# A helical minibinder against an HU family DNA-binding protein

The starting design was a 79-residue minibinder directed at an HU family DNA-binding protein from Alphaproteobacteria. All structures and binding effects described here were inferred by computation, not observed in experiments.

Target sequence: MARKPASKTTKAKRAKPAAAKRPKATKVKKASASKRPLPTPSGVSDKDHLISIIQGGTGCGKGAAKQTLDSIVESITASLKKNQRVQLVGFGSFEVTRRPARKGRNPRTGEAIRVKASKGVRFKAGQTLKRSV

Starting binder: SSREEKIKFYEEIAEGIENMLKNPEDLSKTMLMIRILIAQLIILILREFFPDDKRAKRLIERLRRILEELEKELDKINH

The binder engaged through two of its three helices. Helix 1 lay against target Thr58, the loop containing Cys60, and the helix bearing Ala64 and Thr68. Helix 2 crossed a hydrophobic surface including target Ile54, Ile72, Leu88 and Phe91. Each variant was made from, and compared with, the best design so far, called the parent.

## Leu37→Arg, Leu44→Phe and Glu48→Tyr

In binder helix 2, Leu37 rested on target Leu88 and Phe91, Leu44 met Ser75 and Ile76, and Glu48 touched Ala78 and formed a salt bridge with Lys82. As far as predicted binding went, replacing all three was very detrimental. No reliable pose emerged. A charge on a hydrophobic patch, added bulk or the missing salt bridge could each have contributed.

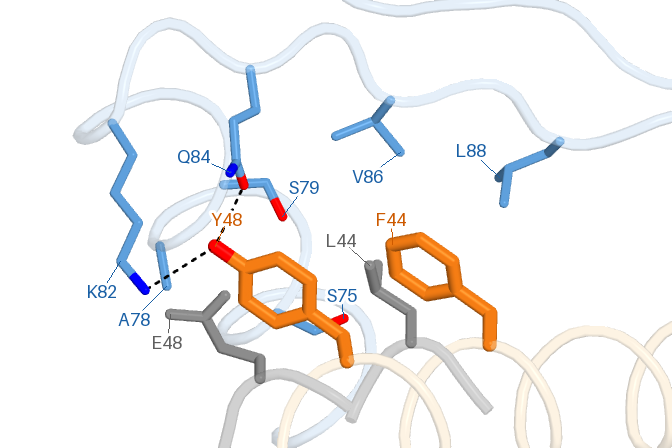
Glu48→Tyr and Leu44→Phe near target Ser75, Ala78, Lys82 and Leu88, with old side chains gray, new ones orange and target residues blue. These views use one predicted model apiece and draw its polar contacts as dashes; the text counts only contacts that most of the models share.

## Ile77→Val

Ile77, in binder helix 3, had no consistent contact with the target. Shortening it left predicted affinity essentially unaltered. Valine was equally uninvolved, and the parent stayed.

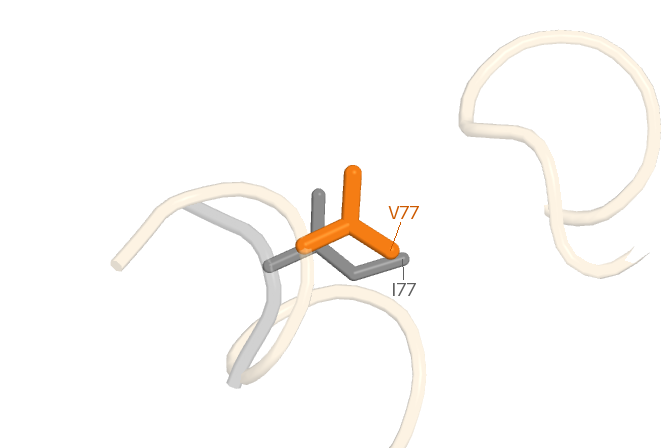
Ile77→Val, with no target residue close enough to draw.

## Leu41→Phe and Glu48→Gln

Binder Leu41 sat against target Ile72 and Leu88, while Glu48 paired with Lys82. The double variant's predicted affinity increased, and it became the parent. Phe41 reached target Ile76 as well, and Gln48 exchanged the salt bridge for hydrogen bonds to Ser75 and Ser79. Fuller hydrophobic packing, the new polar partners or both may have helped.

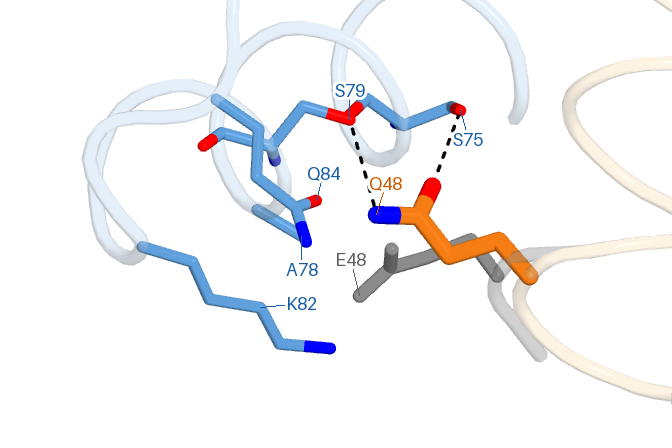
Glu48→Gln beside target Ser75, Ala78, Ser79 and Lys82.

## Ile13→Val

Ile13, in binder helix 1, touched target Thr58, Cys60, Ala64 and Thr68. For complex formation, the computed consequence of valine was a gain, and it was carried forward. Val13 gave up Thr68, binder Glu12 gained contact with Ala64, and Leu44 eased away from Ser75. The shorter side chain perhaps let helix 1 settle more snugly.

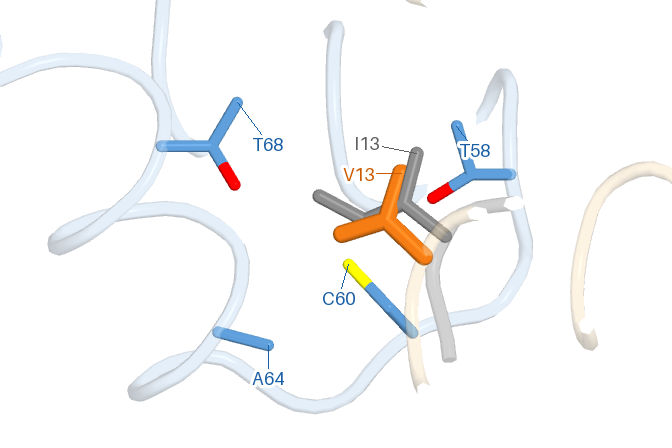
Ile13→Val among target Thr58, Cys60, Ala64 and Thr68.

## Val13→Ile, Met20→Lys and Phe41→Ile

Binder Val13 met target Thr58, Cys60 and Ala64, Met20 lay on Gly57 and Thr58, and Phe41 spanned Ile72, Ile76 and Leu88. The three replacements resulted in much weaker modelled binding. Ile13 regained Thr68 and Lys20 kept methionine's partners, but Ile41 lost Ile76 and binder Phe49 left Ala78. Undoing the favorable valine and shrinking residue 41 were both plausible causes.

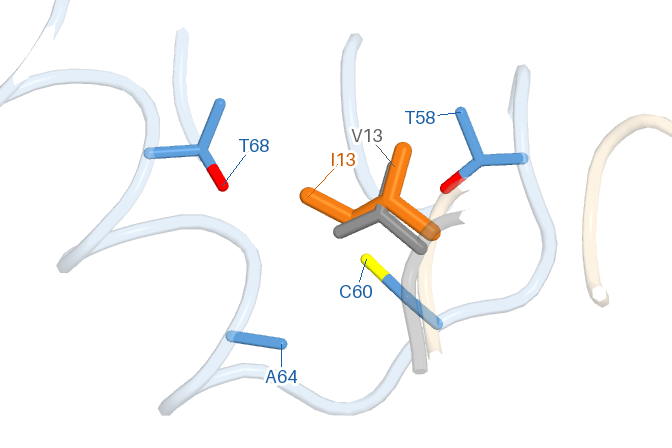
Val13→Ile beside target Thr58, Cys60, Ala64 and Thr68.

## Met20→Lys

Binder Met20, resting on target Gly57 and Thr58, was next replaced alone. In terms of predicted binding, lysine was beneficial, and it entered the parent. It retained only Thr58, so the contacts did not explain the gain. Lysine was thus unlikely to have caused the preceding loss.

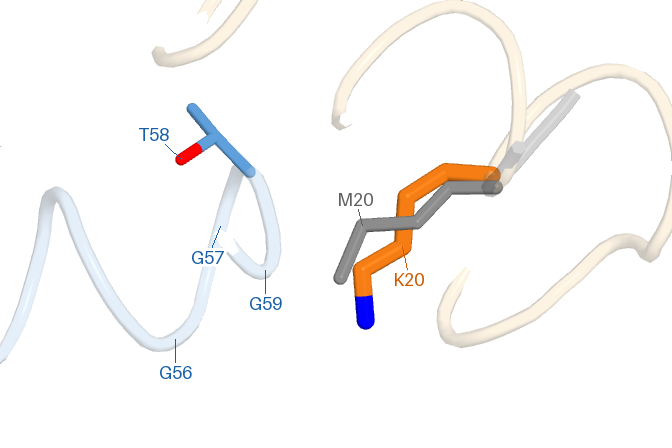
Met20→Lys near target Gly57, Thr58 and Gly59.

## Phe41→Tyr

Binder Phe41 lay against target Ile72, Ile76 and Leu88. Adding a hydroxyl to its ring sharply decreased predicted affinity, leaving no dependable pose. Burying a hydroxyl without a hydrogen-bond partner is costly, and these aliphatic side chains could offer none, which may account for the loss.

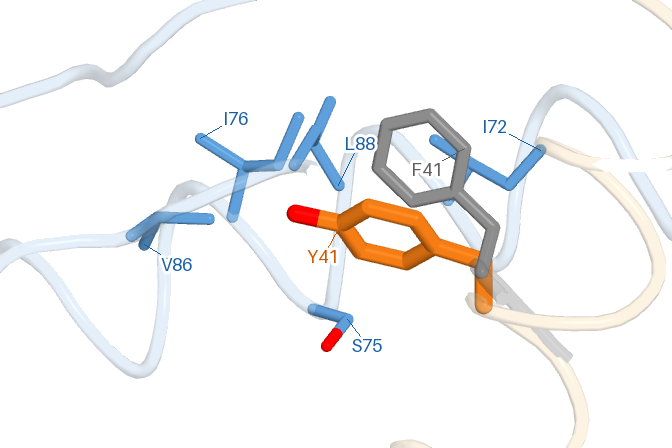
Phe41→Tyr near target Ile72, Ser75, Ile76 and Leu88.

## Val13→Trp and Ile17→Leu

Binder Val13 fitted against target Thr58, Cys60 and Ala64, and Ile17 also touched Thr58. This variant's computed affinity fell steeply, and it could not be placed with confidence. Tryptophan probably overfilled a site where even isoleucine was less favorable than valine, although Leu17 was not tested separately.

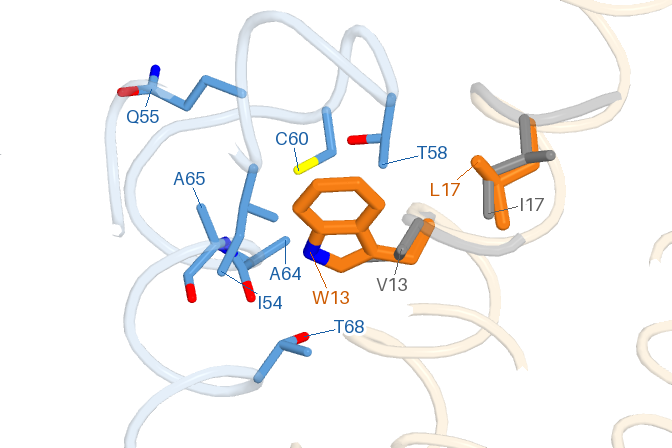
Val13→Trp and Ile17→Leu, laid onto the parent's pose, near target Ile54, Thr58, Cys60, Ala64 and Thr68.

## Phe41→His

Histidine offered a different ring in place of binder Phe41, against target Ile72, Ile76 and Leu88. The expected effect on complex formation was a large loss, without a trustworthy pose. Taken with tyrosine, this suggested that an aromatic ring could not compensate for polar atoms here.

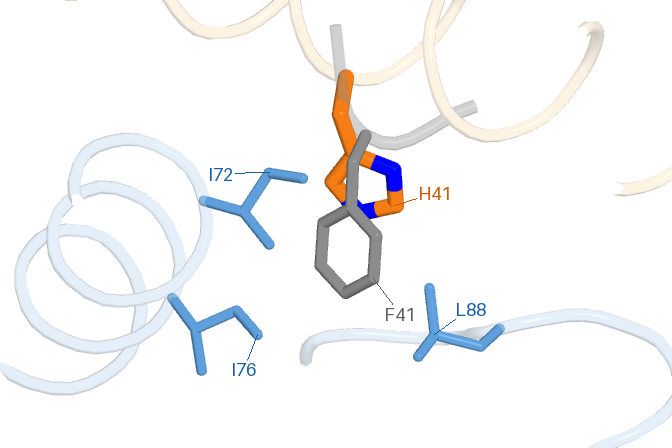
Phe41→His facing target Ile72, Ile76 and Leu88.

## Gly16→Asn

Gly16, in binder helix 1, only grazed target Thr58. The predicted consequence of asparagine was greatly weakened binding. Asn16 hydrogen-bonded to the Thr58 backbone, but binder Lys6 and Phe9 lost Gln67, and Phe9 traded Gly63 for Cys60. Despite added contacts along helix 2, accommodating the side chain seemed to have shifted helix 1 unfavorably.

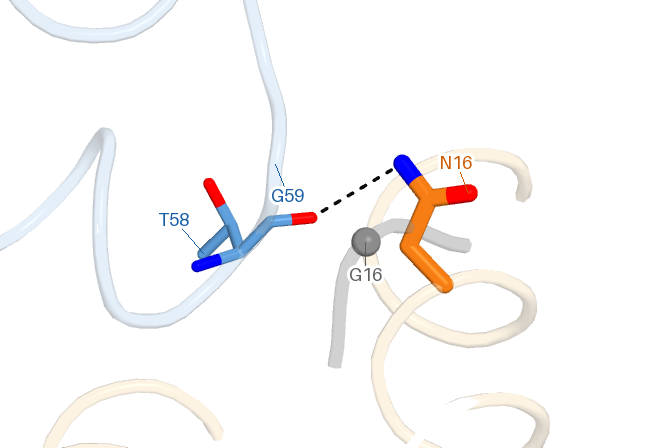
Gly16→Asn beside target Thr58 and Gly59.

## Phe9→Ala, Ile42→Leu and Asp75→Glu

Binder Phe9 covered target Gly63, Ala64 and Gln67, Ile42 touched Thr68, and Asp75, in helix 3, had no steady partner. As far as modelled binding went, the combination was beneficial, and all three replacements were kept. Ala9 retained Ala64 and Gln67, Leu42 merely brushed Thr68, and Glu75 remained uninvolved. Less crowding or the high helix propensity of the new residues might have helped, but no single replacement could be credited.

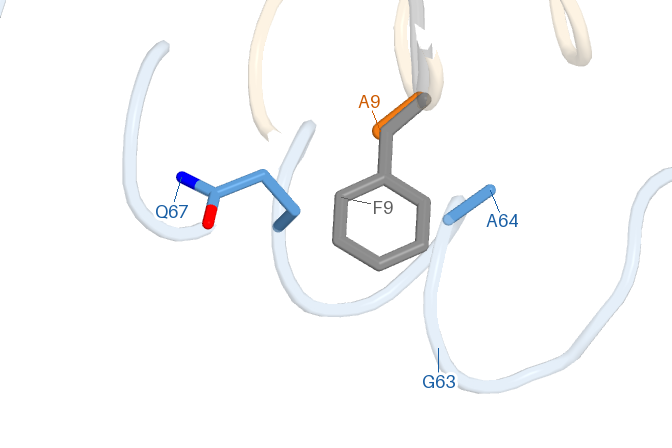
Phe9→Ala against target Gly63, Ala64 and Gln67.

## Phe41→Ile

Binder Phe41 still bridged target Ile72, Ile76 and Leu88. Changing it alone to isoleucine decreased predicted affinity. Ile41 held Ile72 and Leu88 but missed Ile76, suggesting that reach mattered as well as hydrophobicity.

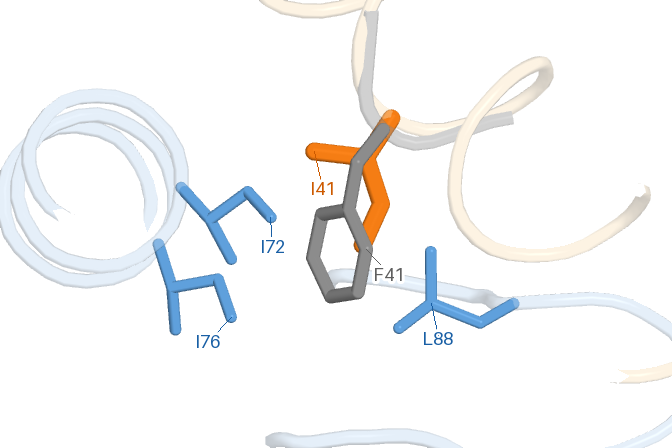
Phe41→Ile facing target Ile72, Ile76 and Leu88.

## Arg35→Leu, Leu37→Phe and Phe41→Leu

Binder Arg35 hydrogen-bonded to the backbone of target Gly57, Leu37 met Leu88 and Phe91, and Phe41 touched Ile72, Ile76 and Leu88. The variant's expected affinity dropped severely. Leu35 could only pack against Gly57, which binder Met31 now also touched. Phe37 kept the same partners, Leu41 lost Ile76, and binder Gln40 slipped off Leu88. The missing hydrogen bond and thinner packing may both have counted.

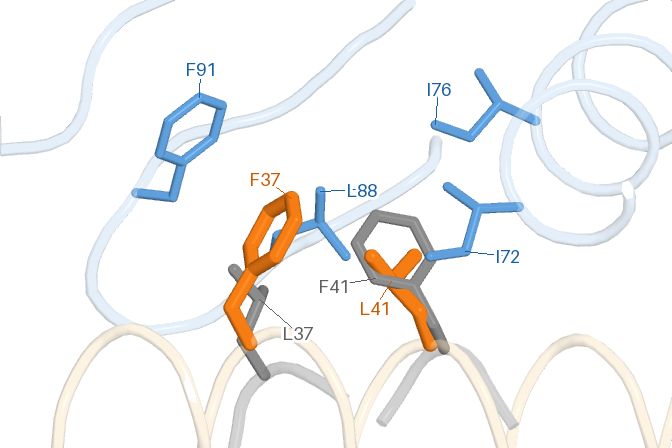
Phe41→Leu and Leu37→Phe against target Ile72, Ile76, Leu88 and Phe91.

## Leu44→Ile

Binder Leu44 by now only skimmed target Ser75 and Val86. For complex formation, isoleucine made no appreciable computed difference and was not adopted. It lightly touched Ser75, Gln87 and Leu88, consistent with a peripheral position.

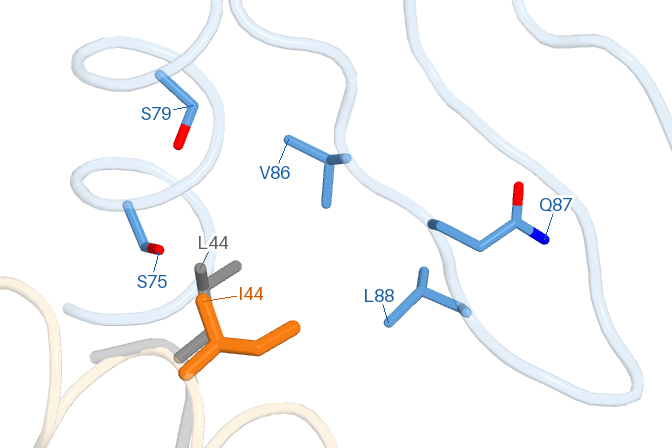
Leu44→Ile near target Ser75, Val86, Gln87 and Leu88.

## Ile17→Val

Binder Ile17 leaned on target Thr58. With valine, predicted binding was preserved, and the parent stood. Val17 kept the contact, so the extra carbon of isoleucine appeared dispensable.

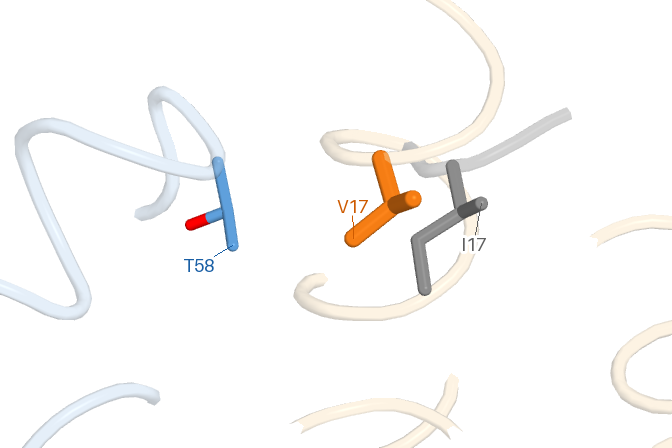
Ile17→Val beside target Thr58.

## Phe41→Met

Methionine put a flexible chain where binder Phe41 met target Ile72, Ile76 and Leu88. As regards predicted binding, the replacement was neutral, and phenylalanine was retained. Met41 reached the same residues, including Ile76, implying that a sufficiently long nonpolar side chain could do the ring's work.

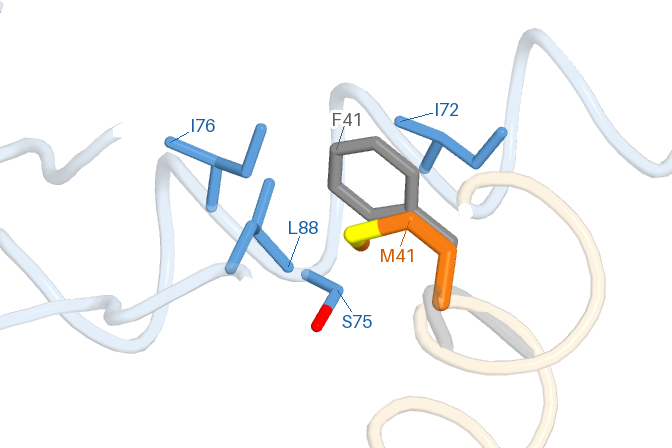
Phe41→Met among target Ile72, Ser75, Ile76 and Leu88.

## Gly16→Asn and Lys20→Tyr

Binder Gly16 had scant contact with target Thr58, while Lys20 packed against it. Changing both greatly reduced computed affinity. Asn16 pressed on Thr58 and hydrogen-bonded to the backbones of Thr58 and Gly59, and Tyr20 kept the Thr58 contact. Asparagine alone had fared similarly, making it the likely cause and leaving tyrosine's own effect uncertain.

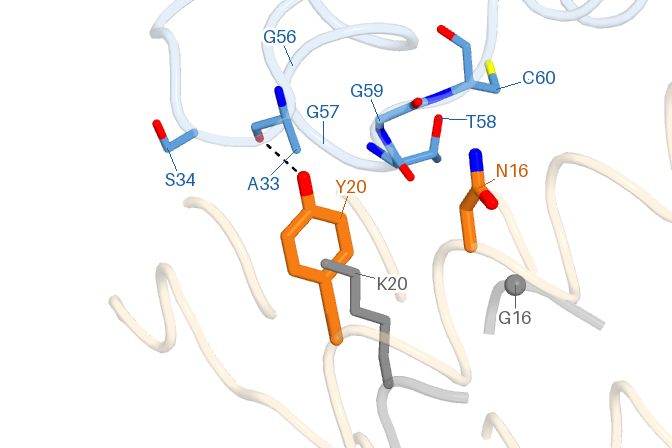
Lys20→Tyr and Gly16→Asn near target Gly57, Thr58, Gly59 and Cys60.

## The final design and what the target favors

The best design carried Phe9→Ala, Ile13→Val, Met20→Lys, Leu41→Phe, Ile42→Leu, Glu48→Gln and Asp75→Glu. It was predicted to bind far better than the start, with a confidently modelled interface.

Final binder: SSREEKIKAYEEVAEGIENKLKNPEDLSKTMLMIRILIAQFLILILRQFFPDDKRAKRLIERLRRILEELEKELEKINH

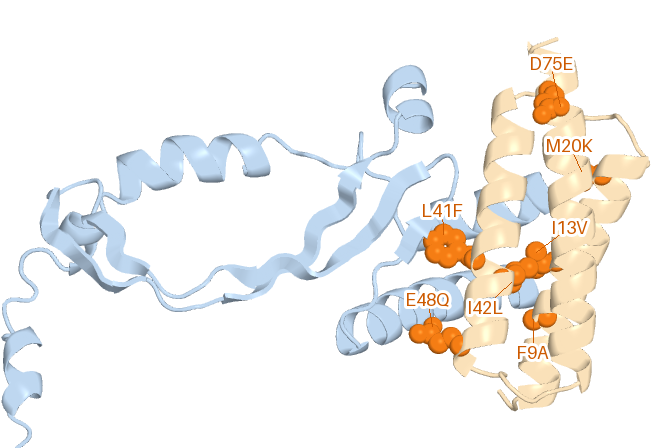
The final complex, with the target pale blue, the binder pale orange and side chains that differ from the start as orange spheres.

On binder helix 2, the predictions favored a long nonpolar residue at position 41, phenylalanine or methionine, spanning target Ile72, Ile76 and Leu88. Binder Ile34, Leu37, Ile38 and Ile45 extended this hydrophobic face. Around it, Arg35 and Gln40 hydrogen-bonded to the backbones of target Gly57 and Val89, and Gln48 to Ser75 and Ser79, although their separate contributions were not established.

On binder helix 1, they favored compact residues against the target surface from Thr58 to Gln67: valine at 13 and glycine at 16, with alanine at 9 accepted as part of a combination. Lysine was preferred to methionine at 20, while positions 17 and, on helix 2, 44 tolerated conservative replacements.

The predictions argued against polar rings or short branched side chains at binder position 41, added bulk at 13, and asparagine at 16, even though it formed new hydrogen bonds.